# Mutating a nanobody against a DUF4878 domain-containing protein

The target is a DUF4878 domain-containing protein from Alcaligenaceae.

Target sequence: MSFGFFLTACGGSSKPYEKTAIEFIEAMYNGQGDKVQKMIYIPAEELKEPGIEEMVKGKMAAAAHDAKKQADQYGGLKNVTVLESSHDESGKRADVRLALAFKNGPEGSREERVDLIKDGSTWKVNLD

Starting nanobody, numbered sequentially along the chain: QVQLQESGGGLVQAGGSLRLSCAASGRTFSNYIIGWFRQAPGKEREFVAAVLGNGNVFYNADSVKGRFTISRDNAKNTVSLQMNSLKPEDTAVYYCAAERGRRFPRKEHFYWGQGTQVTVSS

Co-folded model of the target and the binder:
Amino acid sequence: MSFGFFLTACGGSSKPYEKTAIEFIEAMYNGQGDKVQKMIYIPAEELKEPGIEEMVKGKMAAAAHDAKKQADQYGGLKNVTVLESSHDESGKRADVRLALAFKNGPEGSREERVDLIKDGSTWKVNLD
Amino acid sequence: QVQLQESGGGLVQAGGSLRLSCAASGRTFSNYIIGWFRQAPGKEREFVAAVLGNGNVFYNADSVKGRFTISRDNAKNTVSLQMNSLKPEDTAVYYCAAERGRRFPRKEHFYWGQGTQVTVSS
């Protein structure tokens, strides 16, 4: 679910994959490793392998911790806006480019690109 | 790509300590996440602990509860698992595993050692 007061995009509803990408980046830069981990797409065949879920959890916790540390150098994440997005012909793969602004950050804020895949009715982040 | 060799296993009484070592071949060891897993008889292999290239660590808190410490030495291409206050339920084959750290973990990106037996007697 997207919270309107956490979005700075103008002009209307975000596409579901854009909302997911924004939530992912917000969770990442706010250090919410548990939330980030649950947003990652894991193919069913990989779920069978020992340690895959735990490694994803650990890697995402470390990444979120590092991202928050970077954001805190500039007073924390201020907002995330969509620069552009696209989806493939099937409507099951998407790519979102985002601009990040930090509260005390320099001009030319950071950009992130998020690849997404639709898993059932839910969009997940594809790290592969 | 990378080859791993565990050492340091053995028989120890409950309450005792063991230090496992994982030696890796290759000069770019620091690019891998190195983990320890264990498999008790009749059970599935379970995660124990891992260390990222930058030194950040993570543990399976329920199974190790502050008793185990993972560390890495990138200059020597080794990762150690210090196991203290050992219990009979820690009895297992312990495996070292390497996973490429820049990407999503996939089974073909895991490299496994042969394992070392740890037996904790009551």
């Amino acid at each position: 679910m997207s919270f309107g007061f956490f979005l700075t995009a103008c002009g209307g509803s975000s596409k579901p994959y854009e909302k997911t990408a924004i939530e992912f980046i917000e969770a990442m830069y706010n250090g919410q490793g548990d939330k980030v981990q649950k947003m990652i797409y894991i193919p069913a065949e990989e779920l069978k392998e020992p340690g895959i879920e735990e490694m994803v959890k650990g890697k995402m916790a470390a990444a979120a911790h590092d991202a928050k540390k970077q954001a805190d150098q500039y007073g924390g994440l201020k907002n995330v806006t969509v620069l552009e997005s696209s989806h493939d012909e099937s409507g099951k793969r998407a790519d979102v480019r985002l601009a990040l602004a930090f509260k005390n950050g320099p001009e030319g804020s950071r950009e992130e690109r998020v690849d997404l895949i639709k898993d059932g009715s839910t969009w997940k982040v594809n790290l592969d | 790509q990378v080859q791993l060799q565990e050492s340091g296993g053995g028989l120890v009484q409950a309450g005792g300590s063991l230090r496992l070592s994982c030696a890796a071949s290759g000069r770019t060891f620091s690019n891998y996440i190195i983990g320890w897993f264990r498999q008790a008889p009749g059970k599935e292999r379970e995660f124990v602990a891992a260390v990222l290239g930058n030194g950040n660590v993570f543990y399976n808190a329920d199974s190790v509860k502050g008793r185990f410490t993972i560390s890495r030495d990138n200059a020597k291409n080794t990762v150690s698992l210090q196991m203290n206050s050992l219990k009979p339920e820690d009895t297992a084959v312990y495996y070292c595993a390497a996973e490429r750290g820049r990407r999503f973990p996939r089974k073909e990106h895991f490299y496994w050692g042969q394992g070392t037996q740890v037996t904790v007697s009551s």

The structures and binding effects described here, however plausible, are computed predictions and have not been measured.

## I33->D / E99->L

The I33->D / E99->L mutant is predicted to bind much more tightly than the starting nanobody. In CDR1, I33 lies against target M55 and K59, while E99 in CDR3 forms a salt bridge with that lysine. The roles now swap: D33 supplies the salt bridge and L99 the packing. This arrangement probably better suits the lysine's charged tip and hydrocarbon stem. The mutant becomes the running best.

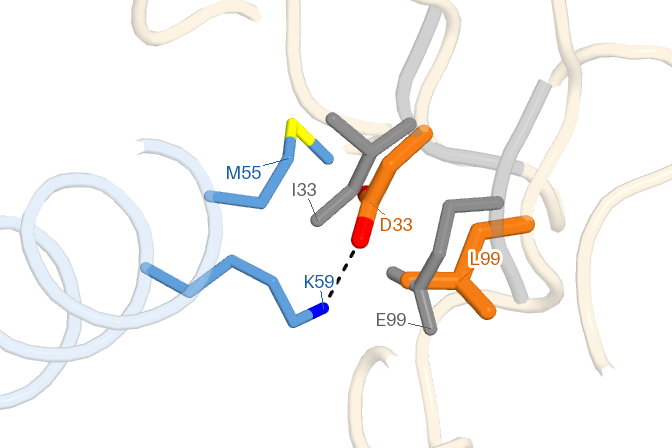
I33->D / E99->L near target M55 and K59, with old side chains gray, new ones orange and target residues blue. The close-ups each come from a single predicted structure, whose polar contacts are dashed; the discussion ignores those that don't recur across predictions.

## G101->F / F104->W / P105->M

With G101->F / F104->W / P105->M, the modelled interface deteriorates sharply. In the running best, F104 nestles against target I40, V56, L127 and D128, and P105 against target M55, V56 and K59. Three larger side chains may overcrowd CDR3, but the mutant cannot be placed reliably enough to tell.

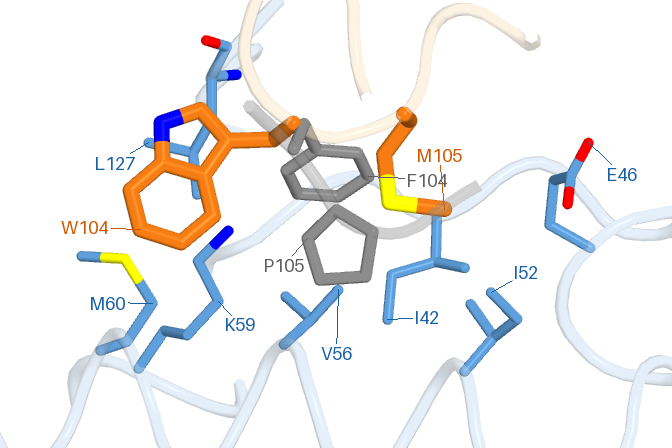
F104->W / P105->M near target V56, K59 and L127.

## L52->F / G55->N / G101->M / R102->D

Together, L52->F / G55->N / G101->M / R102->D are predicted to be helpful. Where L52 reaches only target K59, the broader ring of F52 also covers M55 and G58 on the target helix. N55 adds a hydrogen bond to target D66, M101 keeps the backbone bond to target K59, and position 102 still makes no lasting contact. The new CDR2 contacts plausibly explain the gain, though no mutation is isolated. All four carry forward.

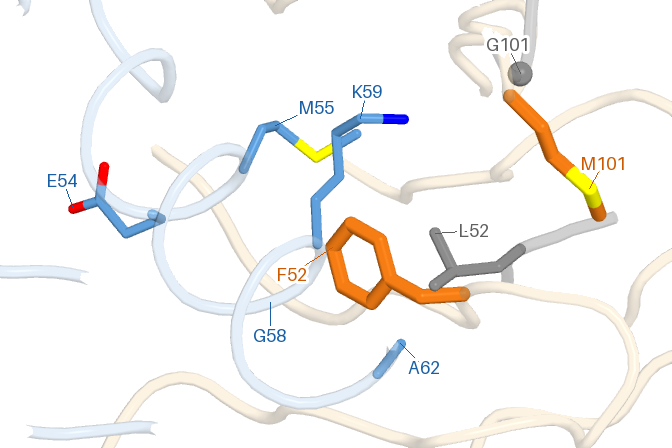
L52->F / G101->M near target M55, G58 and K59.

## L99->H / P105->M / R106->I / F110->M

Weaker binding is predicted for L99->H / P105->M / R106->I / F110->M. H99 only grazes the leucine's partners, target M55 and K59, and M105 leaves that patch for target D128. I106 cannot keep the arginine's salt bridges to target E46 and D128. Both packing and charge pairing appear to suffer, and the running best stands.

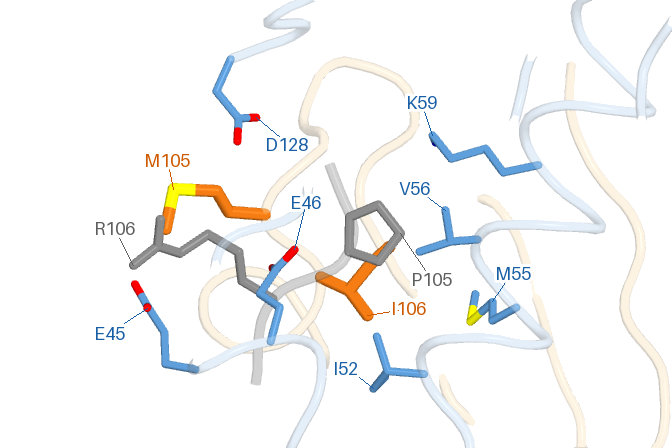
P105->M / R106->I near target E46, M55 and D128.

## R100->A / F110->P

The pair R100->A / F110->P is predicted to be very harmful. Position 100 only brushes target K59 in either form. F110 covers target I52 and M55, whereas proline meets target E49 and I52. The nanobody shifts and loses its hydrogen bond to target D66, perhaps because proline constrains the base of CDR3.

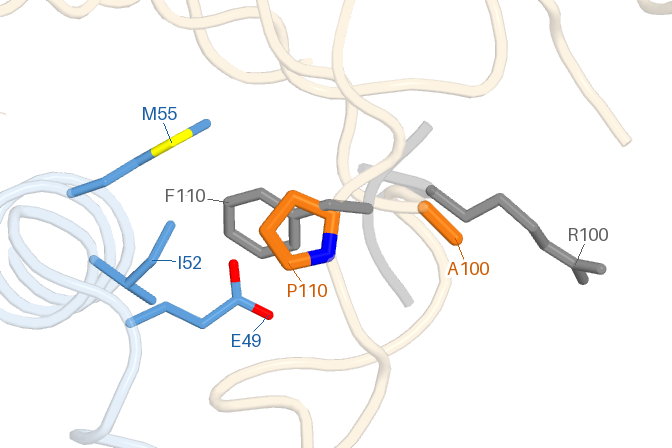
R100->A / F110->P near target E49, I52 and M55.

## R103->K / F104->T / K107->A

The modelled interface deteriorates with R103->K / F104->T / K107->A. K103 preserves the backbone bond to target K59. T104 trades the ring's contacts with target I40 and V56 for a hydrogen bond to target D128. A107 still touches target E49 but loses the salt bridge, a possible cost that cannot be separated from the other changes.

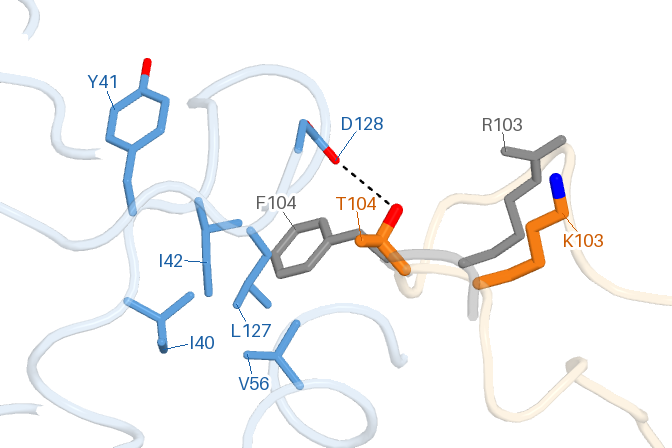
R103->K / F104->T near target I40, V56, L127 and D128.

## F52->Y / F104->K / K107->R

The F52->Y / F104->K / K107->R mutant is predicted to bind far more weakly. Y52 adds hydrogen bonds to the target backbone at M55 and K59, and R107 keeps the salt bridge to target E49. K104 pairs with target D128 but gives up target I40, V56 and L127. L99 and P105 also lose target M55, suggesting that the new polar contacts do not repay the lost packing.

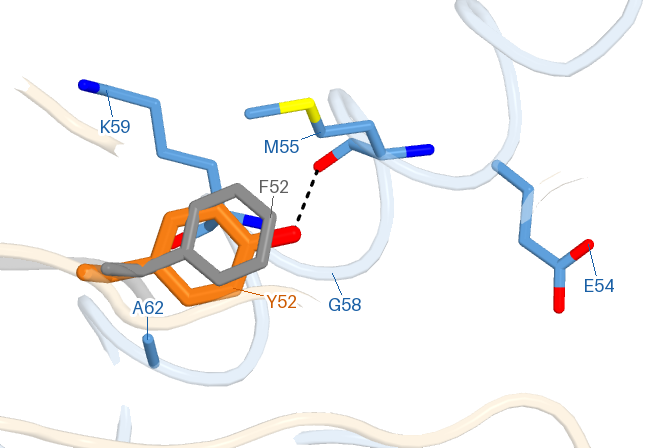
F52->Y near target M55, G58, K59 and A62.

## F104->T / P105->V / F110->L

With F104->T / P105->V / F110->L, the modelled interface improves. T104 again lets go of target I40 and V56 and hydrogen-bonds to target D128. Branched V105 keeps the proline's contacts and adds target I52, which L110 releases while staying on target M55. Elsewhere, binder Y59 gains a hydrogen bond to target E54.

Since T104 also appears in an earlier, unfavorable mutant, the accompanying mutations seem to matter. All three join the running best.

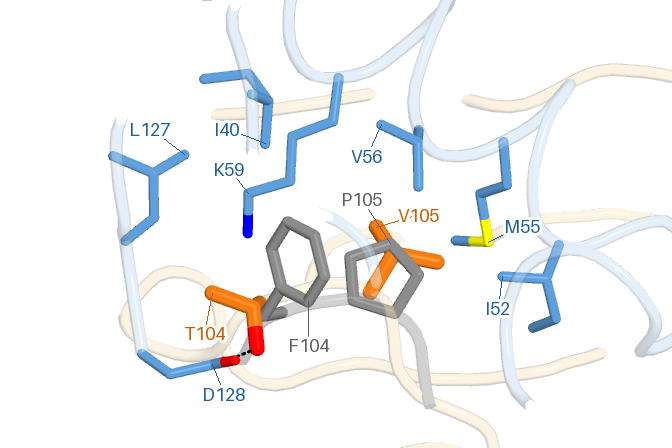
F104->T / P105->V near target I52, M55, V56 and D128.

## F52->L / V57->L / T104->N / K107->R

Much weaker binding is predicted for F52->L / V57->L / T104->N / K107->R. Of the ring's broad footprint on the target helix, L52 retains only G58. L57 trades target H65 for A61. N104 and R107 keep their polar partners and even add bonds, so thinner CDR2 packing is the likelier cause.

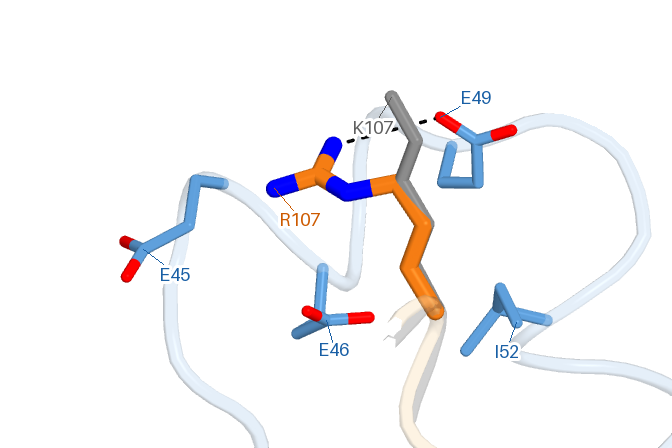
K107->R near target E46 and E49.

## I34->M / F52->I / T104->K / K107->P

The set I34->M / F52->I / T104->K / K107->P is predicted to be strongly harmful. Position 34 stays out of contact, while isoleucine at binder position 52 fails to reach target M55. K104 drops the hydrogen bond to target D128. P107, lacking both charge and a backbone NH, loses the salt bridge to target E49 and the backbone bond to target E46. Any of these losses could contribute.

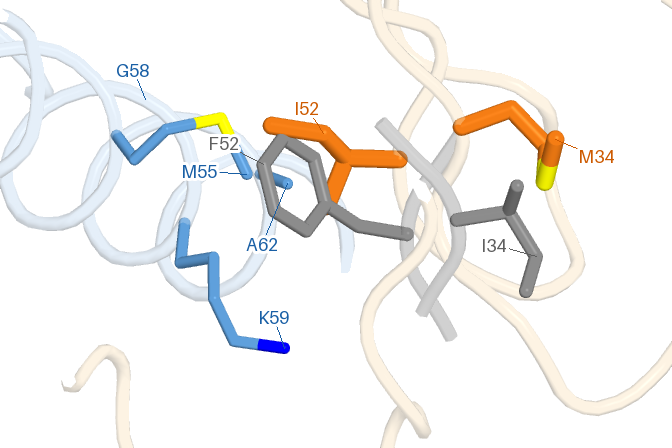
I34->M / F52->I with target M55, G58, K59 and A62.

## N55->P / Y59->G / T104->S / V105->K

Under N55->P / Y59->G / T104->S / V105->K, the modelled interface deteriorates severely. The nanobody moves, and none of the new residues holds a stable contact. N55 has little to lose, but Y59 spans target E54, K57, G58 and A61, and T104 bonds to target D128. Removing the tyrosine ring and bringing a charge into the largely nonpolar site of V105 are both likely costs.

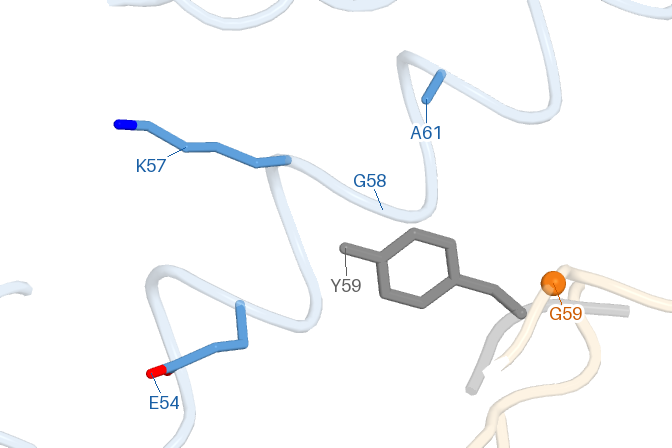
Y59->G near target E54, K57, G58 and A61.

## F52->Y / K107->R

The double mutant F52->Y / K107->R is predicted to bind much more weakly. Y52 again bonds to the target backbone, but no longer rests against target M55. R107 keeps its backbone bond to target E46 and loses target E49, while binder E108 comes close to the like charge of target E46. Even conservative mutations can apparently disturb the fit, though either could be responsible.

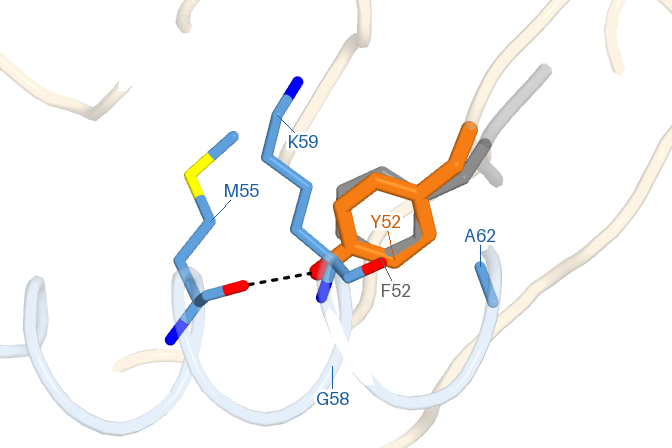
F52->Y near target M55, G58, K59 and A62.

## N55->V / Y59->E / L99->V / R103->Q

The mutations N55->V / Y59->E / L99->V / R103->Q are predicted to be harmful. Contacts at binder positions 55 and 103 hardly change. E59 keeps only target G58 and loses the tyrosine's hydrogen bond to target E54, which it may repel. V99 seems too short to replace leucine against target M55 and K59.

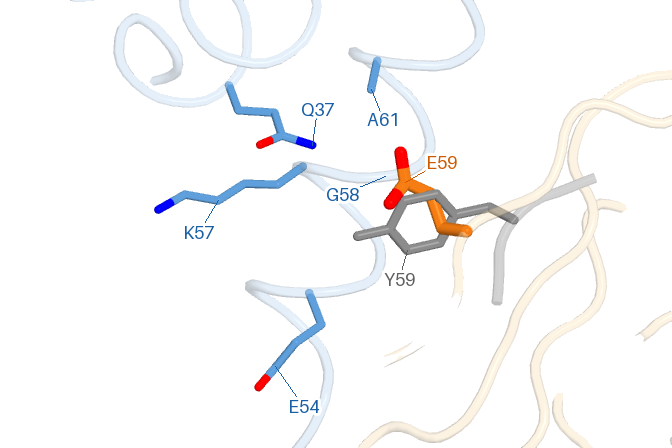
Y59->E near target E54, K57, G58 and A61.

## I34->M / N56->D / T104->K / K107->A

Predicted binding weakens with I34->M / N56->D / T104->K / K107->A. Binder positions 34 and 56 make no consistent contact before or after. K104 loses target L127 and the hydrogen bond to target D128, while A107 keeps its backbone bond but forfeits the salt bridge to target E49. Poorer pairing with these two acids is a reasonable explanation.

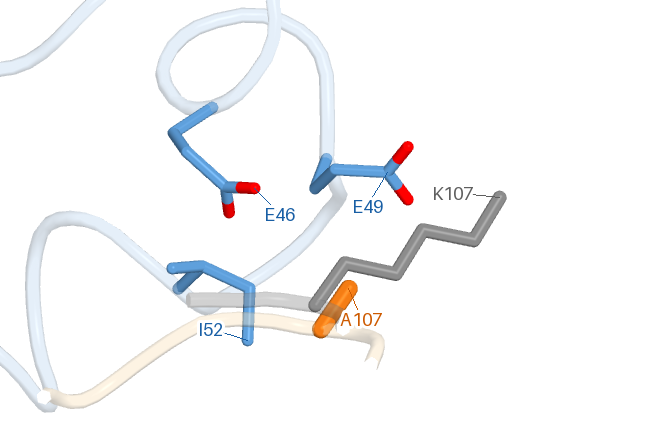
K107->A near target E46, E49 and I52.

## T104->N / R106->F

The modelled interface deteriorates greatly with T104->N / R106->F. R106 bonds to the backbone of target Y41, lies along target P43 and E46, and pairs with target D128. Phenylalanine merely skims E46, and N104 leaves target L127 and D128 for Y41. The nanobody shifts and sheds CDR2 contacts too, suggesting that this stretch of CDR3 helps orient it.

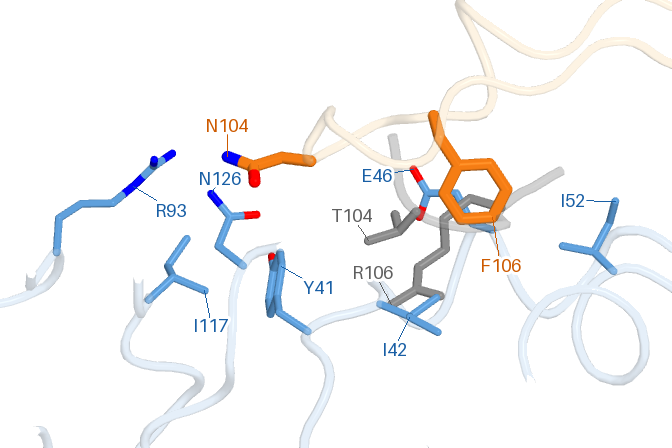
T104->N / R106->F near target Y41 and E46, with the old binder overlaid on the new pose.

## F52->T / R106->D / L110->I

The combination F52->T / R106->D / L110->I is predicted to be very harmful. Small T52 retains only target K59. D106 makes no lasting contact, plausibly because nearby target acids repel it. In the displaced complex, position 110 leaves target M55 for E46, L47 and I52.

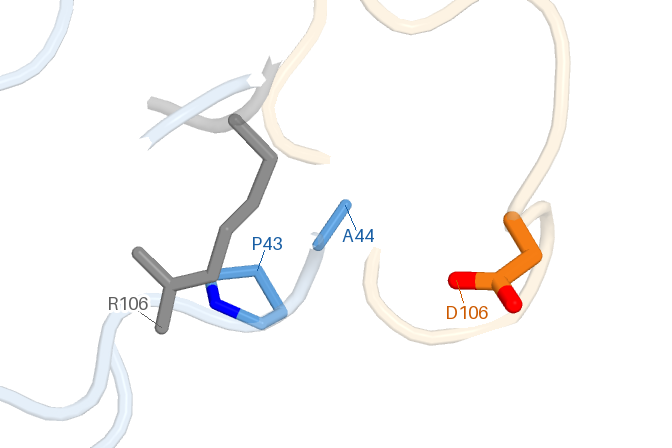
R106->D near target P43 and A44, with the old binder overlaid on the new pose.

## The final design

The overall best carries I33->D / L52->F / G55->N / E99->L / G101->M / R102->D / F104->T / P105->V / F110->L. Its interface is modelled with confidence, and it is predicted to bind far more tightly than the starting nanobody.

Final sequence: QVQLQESGGGLVQAGGSLRLSCAASGRTFSNYDIGWFRQAPGKEREFVAAVFGNNNVFYNADSVKGRFTISRDNAKNTVSLQMNSLKPEDTAVYYCAALRMDRTVRKEHLYWGQGTQVTVSS

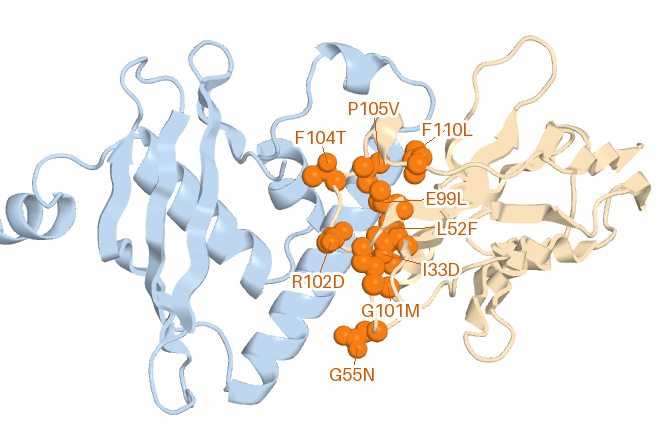
The final complex, with the target pale blue, the binder pale orange and mutated side chains as orange spheres.

## What this target wants

The predictions favor broad packing along the target helix around M55 and K59. On the binder, that means aromatic F52 and Y59 and aliphatic L99, V105 and L110, supported by framework F37 and F47. Target K59 also takes an acidic partner, D33, and backbone hydrogen bonds from binder positions 101 and 103.

Facing target E46, E49 and D128, the models favor basic R106 and K107 and a compact hydrogen-bonding residue, T104.

They disfavor mutants that shrink F52 or add a hydroxyl to it, remove the Y59 ring, put lysine at 104 or 105, or replace R106 or K107. Because every mutant combines mutations, these preferences for single positions remain inferences.